# Fitting a minibinder to immunity protein 26

A binder for this site has to cover exposed nonpolar side chains, pair with backbone groups in loops, and accommodate the charged residues nearby. Burying nonpolar surface is favorable, but stripping water from a polar group is costly unless that group finds a new partner.

The target is immunity protein 26 of a polymorphic toxin system from Alphaproteobacteria, and the binder has 71 residues. All structures and outcomes here are computed, not measured in a laboratory.

Target sequence: MSGKGNSGVWPVLKPPARRRRIPGQIVEIALGQGKKSYARVLKEPLFAFYDKIFDASDNPNTENVVQLPIAFKINVMNSSVTSGRWHIIGRIDLTPDLEKVPSFCKQDIVTGELFIYQEVPELAPDYERPATAEECKGLEAAAVWDAEHVEDRLRDHFAGQPNEWVEQLRPRF

Starting binder: MSDEEKALEFAKEKSKELNKEGYELEEIEPVTDWNGDMVAVIIFEHKETGKELQIRYYPKKDKYSIQQVIR

A model of the two together, with the target as the first chain:
Amino acid sequence: MSGKGNSGVWPVLKPPARRRRIPGQIVEIALGQGKKSYARVLKEPLFAFYDKIFDASDNPNTENVVQLPIAFKINVMNSSVTSGRWHIIGRIDLTPDLEKVPSFCKQDIVTGELFIYQEVPELAPDYERPATAEECKGLEAAAVWDAEHVEDRLRDHFAGQPNEWVEQLRPRF
Amino acid sequence: MSDEEKALEFAKEKSKELNKEGYELEEIEPVTDWNGDMVAVIIFEHKETGKELQIRYYPKKDKYSIQQVIR
Repeated sequence: MSGKGNSGVWPVLKPPARRRRIPGQIVEIALGQGKKSYARVLKEPLFAFYDKIFDASDNPNTENVVQLPIAFKINVMNSSVTSGRWHIIGRIDLTPDLEKVPSFCKQDIVTGELFIYQEVPELAPDYERPATAEECKGLEAAAVWDAEHVEDRLRDHFAGQPNEWVEQLRPRF
Repeated sequence: MSDEEKALEFAKEKSKELNKEGYELEEIEPVTDWNGDMVAVIIFEHKETGKELQIRYYPKKDKYSIQQVIR
């Protein structure tokens, strides 16, 4: 099981996926129980999730979908798109507001120390700086979600229920 | 050394460190940052718990960040 420690066998870069993640793409997300919702591919690895649930039989056009309010923006594994789990239904260039990268709160679990995480040039390359509780108030926790847990979060959101992982990760002041 | 080679060397060295804590390398995905420079998105998975970490390594600056993965 430790073949990666063998000096003659080393990690390789993942080959390019046939299905590419491109900012501006609109994805359809099956939520089970005959329901679906939509999200927008932003700057890697960010997504925006639209605040409307649909019946699986609905076929909204992409121009109307991108006008919906956004429920939340979070970072998601690229495999959400490249694996085909979330289906690309179109692409519309991002408006300047969607090109802005939000701040996230990162909290050290041992010390409670707070940081702003934000992928902007000013904070490159590690994109972190120490922060106050006031600066972190109301921010999403810094994390990368897999598609399955985002789907759980979406189901909770549309059911008016709290999401276990959102609550577990919530910064404490 | 090329950015790809730097990223593979980084992943190799980081694997030695994280293997001691039960994590094993799962994949390295190259992506492009806002500046056109390579970023290596590196996934480690803890073999006993299934917990994952994402490391974003920036070869040009030889820096990295760690993000927890919700899985």

Each candidate makes one mutation in the running best, initially the starting binder, and is compared with it.

## 1. Position 54

Q: What happens on mutating binder glutamine 54 to lysine?

A: The mutation is predicted to weaken binding greatly and is dropped. Gln54, on the third strand, rests against target Val144, whereas the lysine variant cannot be placed reliably. A charge beside that nonpolar side chain may be costly to bury.

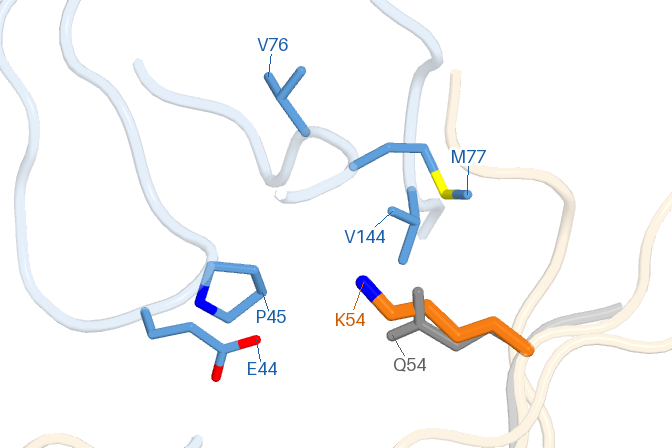
Glutamine 54 to lysine, laid onto the earlier pose near target Met77 and Val144, with the old side chain gray, the new one orange and target residues blue. Dashes in these pictures mark polar contacts in a single prediction; a bond that most other predictions lack is treated as absent in the text.

## 2. Position 12

Q: How does changing lysine 12 to glutamate affect the design?

A: It ranks far lower, so lysine stays. Lys12, in the binder's first helix, lies against target Trp10. With glutamate, no dependable binding geometry emerges. Its shorter, negatively charged side chain may be a poor partner for the aromatic ring.

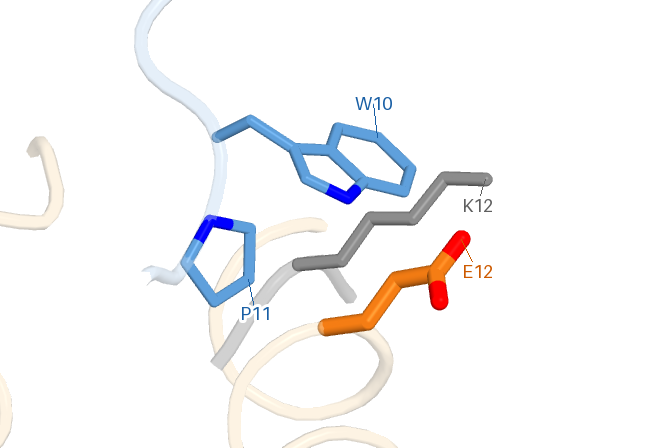
Lysine 12 to glutamate, with target Trp10 and Pro11.

## 3. Position 25

Q: What comes of switching leucine 25 to isoleucine?

A: The switch is predicted to diminish binding and is not kept. Leu25, on the first strand, touches target Pro11, and isoleucine also reaches Trp10. Hydrogen bonds appear elsewhere, but binder Leu8, Glu27 and Glu29 lose packing against target Val12, Lys14 and Asn78, respectively. Those losses may outweigh the gains.

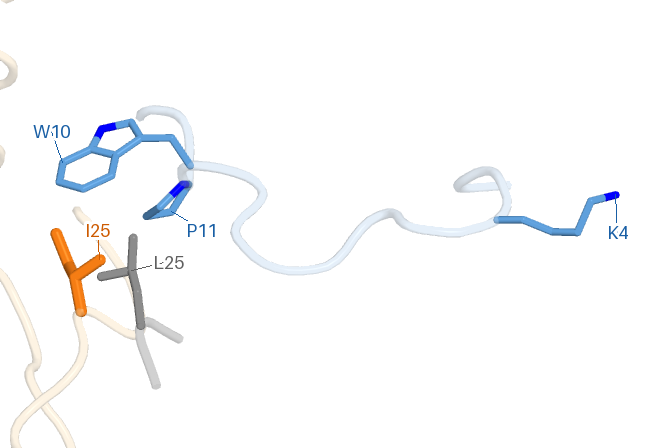
Leucine 25 to isoleucine, with target Lys4, Trp10 and Pro11.

## 4. Position 12

Q: How does the binder fare on changing lysine 12 to methionine?

A: It ranks about the same, and the running best stands. Methionine keeps the contact with target Trp10 and adds Val9 and Pro11, while binder Tyr58 trades packing against target Pro125 for a hydrogen bond to Glu119. Together with the glutamate result, this suggests that a long, flexible side chain suffices without a positive charge.

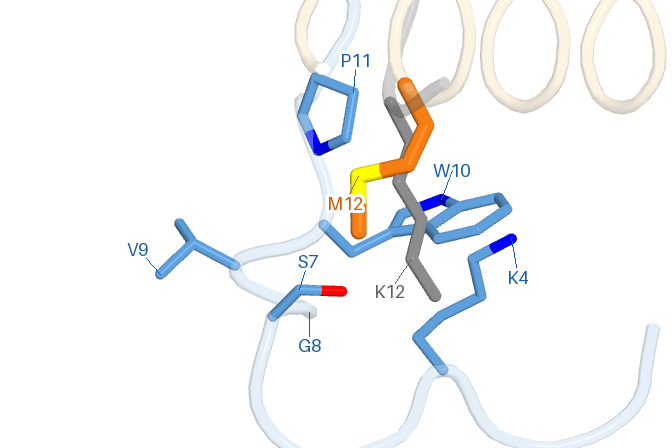
Lysine 12 to methionine, with target Val9, Trp10 and Pro11.

## 5. Position 71

Q: What follows from mutating arginine 71 to lysine?

A: This is predicted to strengthen binding, and the candidate becomes the running best. Either residue, at the binder's C-terminus, sits against target Asp146 and offers a complementary charge. Elsewhere, binder Glu29 loses its packing against target Asn78 but keeps the hydrogen bond. These contacts do not explain the gain.

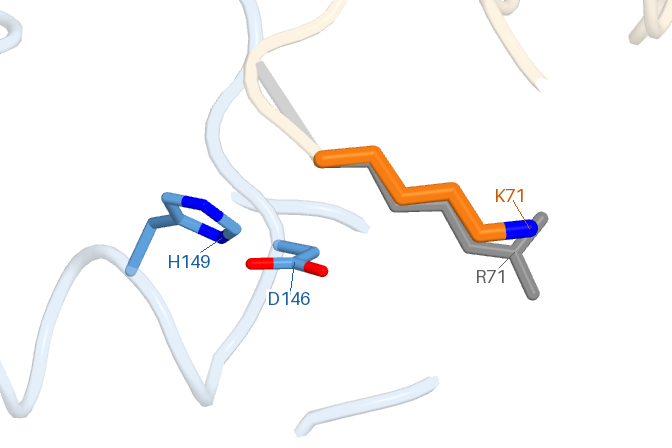
Arginine 71 to lysine, with target Asp146 and His149.

## 6. Position 24

Q: What is the effect of changing glutamate 24 to lysine?

A: Predicted binding is essentially unchanged, so glutamate remains. Neither side chain at this first-strand position holds a lasting contact with the target, which probably explains why reversing the charge matters so little.

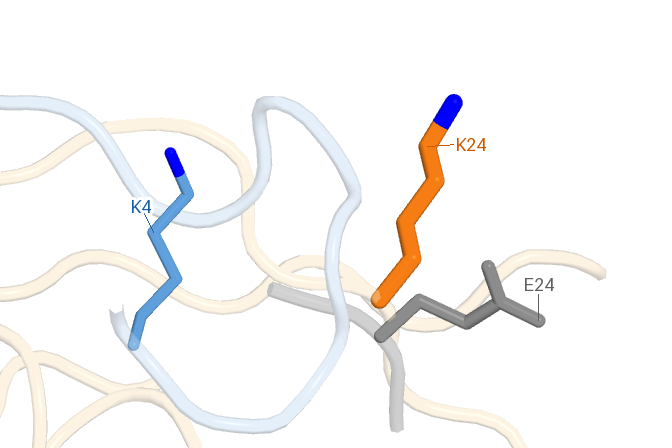
Glutamate 24 to lysine, with target Lys4.

## 7. Position 28

Q: What happens on switching isoleucine 28 to leucine?

A: The switch is predicted to destabilize the complex severely and is discarded. Ile28, on the first strand, touches target Pro11 and Leu13, and its backbone hydrogen-bonds to that of Lys14. Leucine preserves all but the Pro11 contact. Since the side chains are isomers, the fit seems to depend on branching close to the backbone.

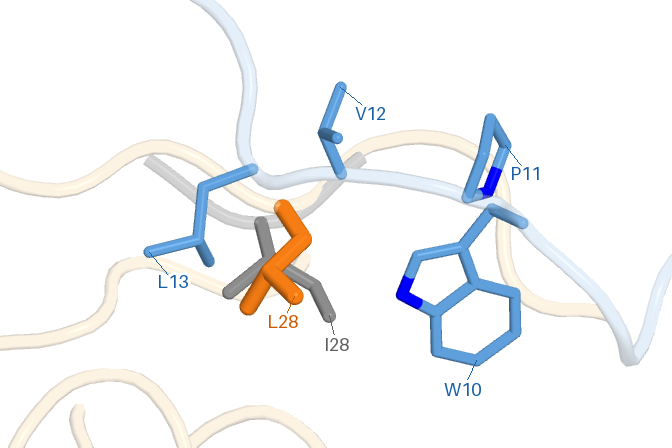
Isoleucine 28 to leucine, with target Pro11, Val12 and Leu13.

## 8. Position 30

Q: How does mutating proline 30 to lysine turn out?

A: The candidate ranks much lower, and proline stays. Pro30, on the first strand, meets target Leu13, while lysine finds no consistent partner. Binder Leu8 also loses target Leu13, and binder Glu29 loses its hydrogen bond to target Asn78. The rigid ring may both cover Leu13 and hold its neighbors in place.

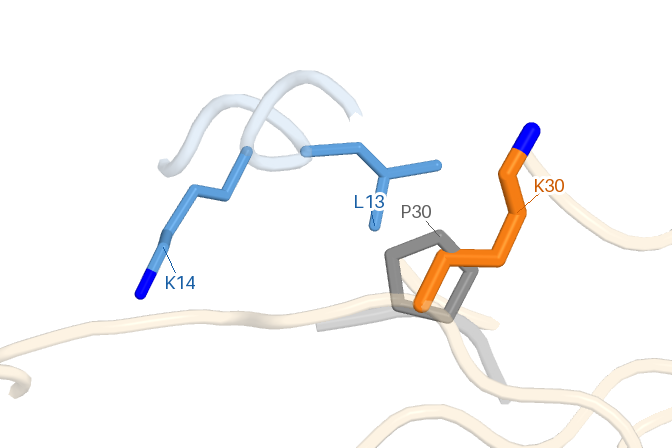
Proline 30 to lysine, with target Leu13 and Lys14.

## 9. Position 68

Q: What does changing glutamine 68 to isoleucine do?

A: It is predicted to diminish binding sharply and is dropped. Gln68, on the fourth strand, touches target Ala143 and pairs backbone to backbone with Val144. The variant docks differently, with isoleucine against target Tyr117 and Val144 and a backbone hydrogen bond to Lys106. The new packing apparently cannot replace the original pairing.

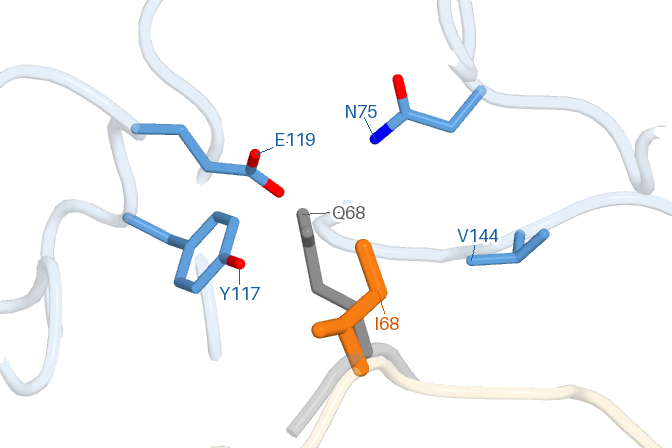
Glutamine 68 to isoleucine, with the old binder laid onto the new pose near target Tyr117 and Val144.

## 10. Position 52

Q: How does the complex respond to mutating glutamate 52 to arginine?

A: The mutation is predicted to destabilize it greatly and is not retained. Glu52, on the third strand, only grazes target Met77. Arginine forms a salt bridge with target Asp146, and other contacts appear, but binder Lys71 loses its contact with that aspartate. Competition between the positive side chains may be responsible.

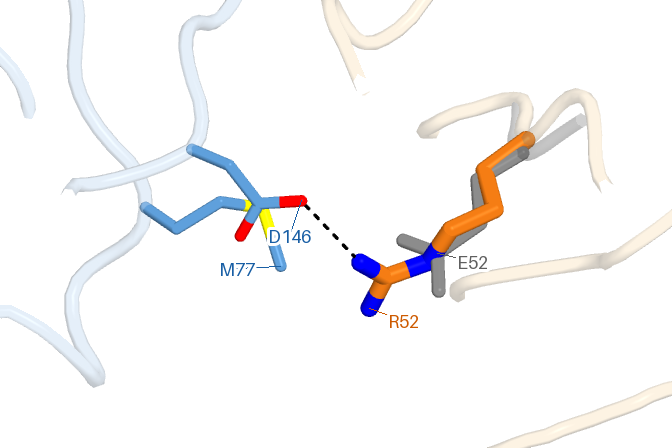
Glutamate 52 to arginine, with target Met77 and Asp146.

## 11. Position 29

Q: What results from changing glutamate 29 to tryptophan?

A: The candidate ranks far lower and is set aside. Glu29, on the first strand, lies against target Lys14 and hydrogen-bonds to Asn78. The variant's placement is too uncertain to interpret, though a bulky ring plausibly suits this polar spot poorly.

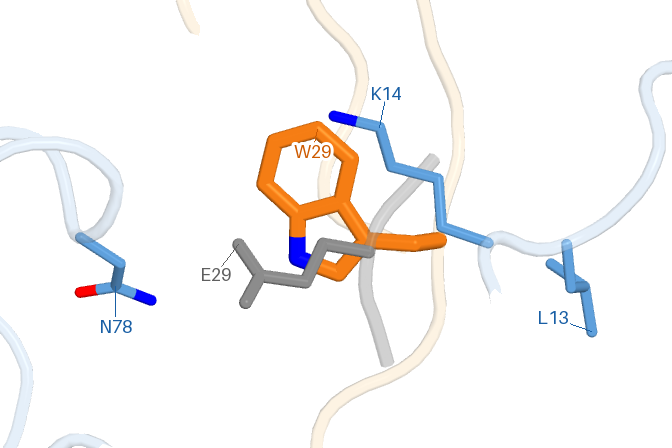
Glutamate 29 to tryptophan, with target Leu13, Lys14 and Asn78.

## 12. Position 68

Q: What happens on mutating glutamine 68 to phenylalanine?

A: This is predicted to weaken binding, so glutamine remains. The binder shifts to another pose, where the ring meets target Pro45 and Val144 and the residue gives up its Ala143 contact and backbone pairing with Val144. As with isoleucine, a hydrophobic replacement seems to encourage a less favorable arrangement.

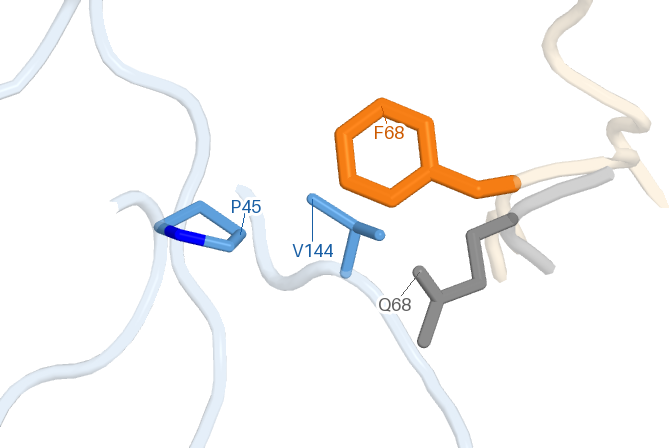
Glutamine 68 to phenylalanine, with the old binder laid onto the new pose near target Pro45 and Val144.

## 13. Position 29

Q: Where does changing glutamate 29 to lysine leave the design?

A: It ranks lower and is not carried forward. The binder sits differently, and lysine has no persistent contact to replace those with target Lys14 and Asn78. Repulsion from the positive Lys14 is a plausible cause.

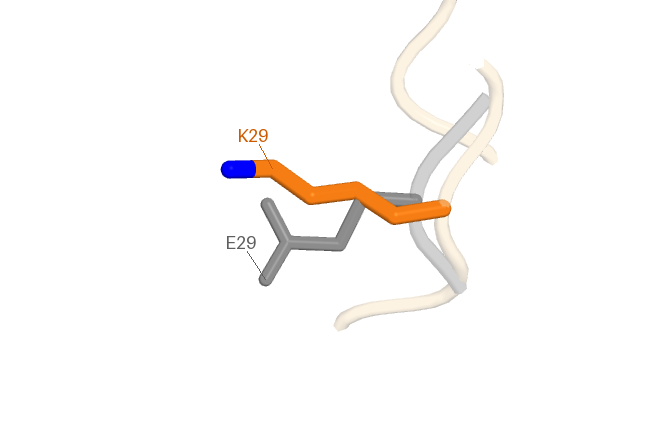
Glutamate 29 to lysine, with the old binder laid onto the new pose and no target residue close enough to draw.

## 14. Position 27

Q: What is the effect of mutating glutamate 27 to serine?

A: It is predicted to weaken binding greatly, and glutamate is kept. Glu27, on the first strand, lies along target Lys14 and forms a salt bridge with it. The variant yields no trustworthy pose. Serine is short and neutral, so losing the charge pair is a likely explanation.

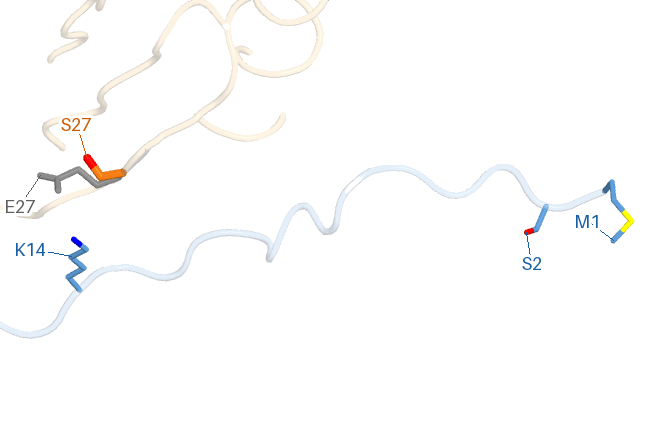
Glutamate 27 to serine, with target Met1, Ser2 and Lys14.

## 15. Position 29

Q: What comes of shortening glutamate 29 to aspartate?

A: The mutation is predicted to diminish binding and is dropped. Aspartate retains the charge and the contact with target Lys14 but loses the hydrogen bond to Asn78. Reach therefore appears to matter along with charge.

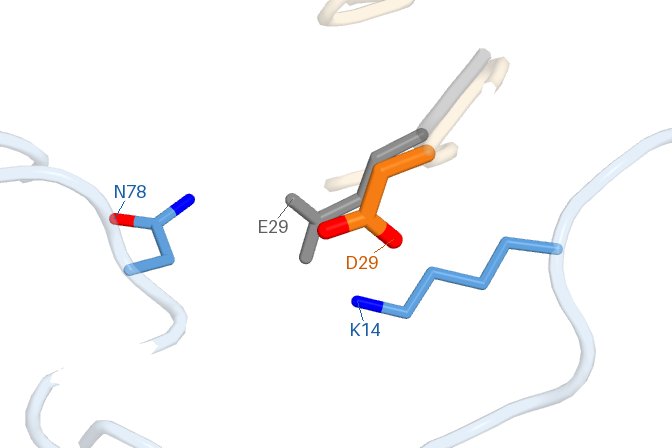
Glutamate 29 to aspartate, with target Lys14 and Asn78.

## 16. Position 67

Q: How does changing glutamine 67 to leucine turn out?

A: It is predicted to boost binding greatly, and Leu67 joins Lys71 in the running best. Gln67, on the fourth strand, touches target Tyr117 and Val144, and leucine adds Ala142. Binder Tyr58 also gains packing and a hydrogen bond with target Glu119, while binder Lys63 forms a salt bridge with target Asp126. A hydrocarbon probably suits this largely nonpolar patch better than an amide does.

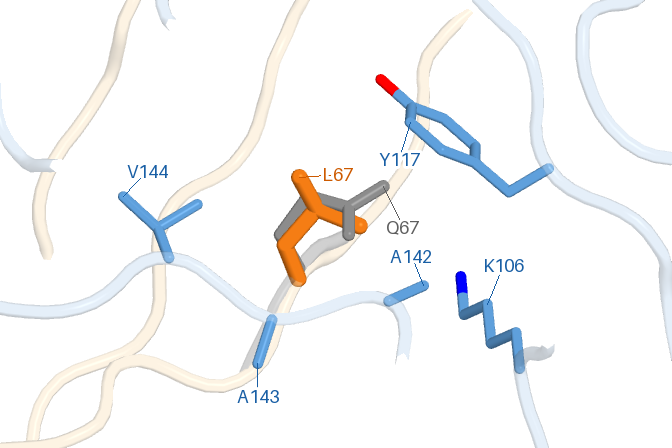
Glutamine 67 to leucine, with target Tyr117, Ala142 and Val144.

## 17. Position 70

Q: What follows from trimming isoleucine 70 to valine?

A: The candidate ranks far lower, so isoleucine stays. Ile70, in the binder's terminal loop, nestles among target Ala143, Trp145, His149, Trp165 and Leu169, and pairs with the backbone of Val144 and Asp146. Valine merely brushes target Lys106, and binder Pro30 and Trp34 lose contacts too. Isoleucine's extra carbon may be needed to seat the loop in this pocket.

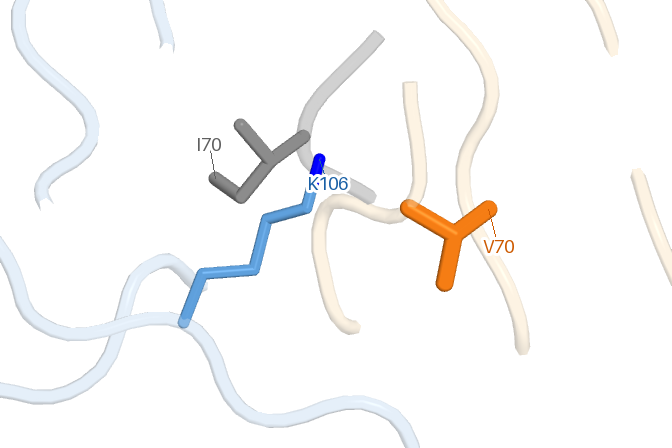
Isoleucine 70 to valine, with the old binder laid onto the new pose near target Lys106.

## The resulting design

The overall best is candidate 16, which combines arginine 71 to lysine with glutamine 67 to leucine. It ranks far higher than the start, and its interface is predicted with confidence.

Final binder: MSDEEKALEFAKEKSKELNKEGYELEEIEPVTDWNGDMVAVIIFEHKETGKELQIRYYPKKDKYSILQVIK

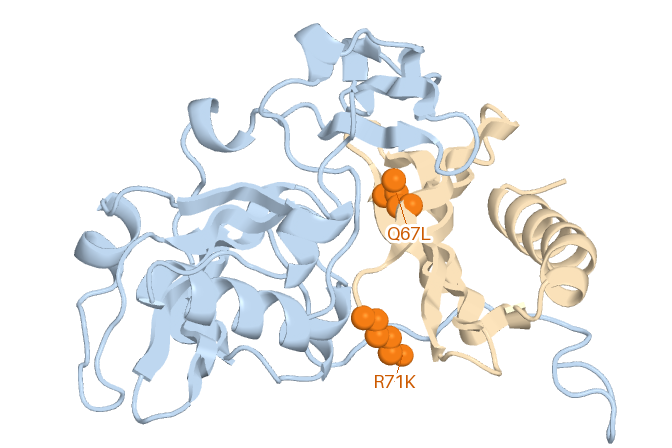
The whole final complex, with the target pale blue, the binder pale orange and the mutated side chains, Leu67 and Lys71, as orange spheres.

## What this target wants from a binder

The predictions favor closely fitted nonpolar side chains in two regions. In one, binder Ile70 fills the pocket lined by target Trp145 and Trp165, binder Leu67 covers target Tyr117, Ala142 and Val144, and binder Gln68 and Ile70 pair with the target's backbone. In the other, binder Leu25, Ile28 and Pro30 cover target Pro11 and Leu13.

Among polar residues, they favor glutamates at binder positions 27 and 29, facing target Lys14 and Asn78, a neutral glutamine at 54, and lysine over arginine at 71. Binder Arg56 forms salt bridges with target Glu44 and Glu119, and binder Trp34 and Tyr58 add aromatic packing, although no candidate tests these positions.

The predictions argue against positive charge at binder positions 29, 30, 52 and 54, glutamate at 12, serine at 27, tryptophan at 29, and bulky hydrophobic residues at 68. Even conservative mutations at 25, 28, 29 and 70 are predicted to weaken binding, so side-chain length and branching deserve as much attention as chemical class.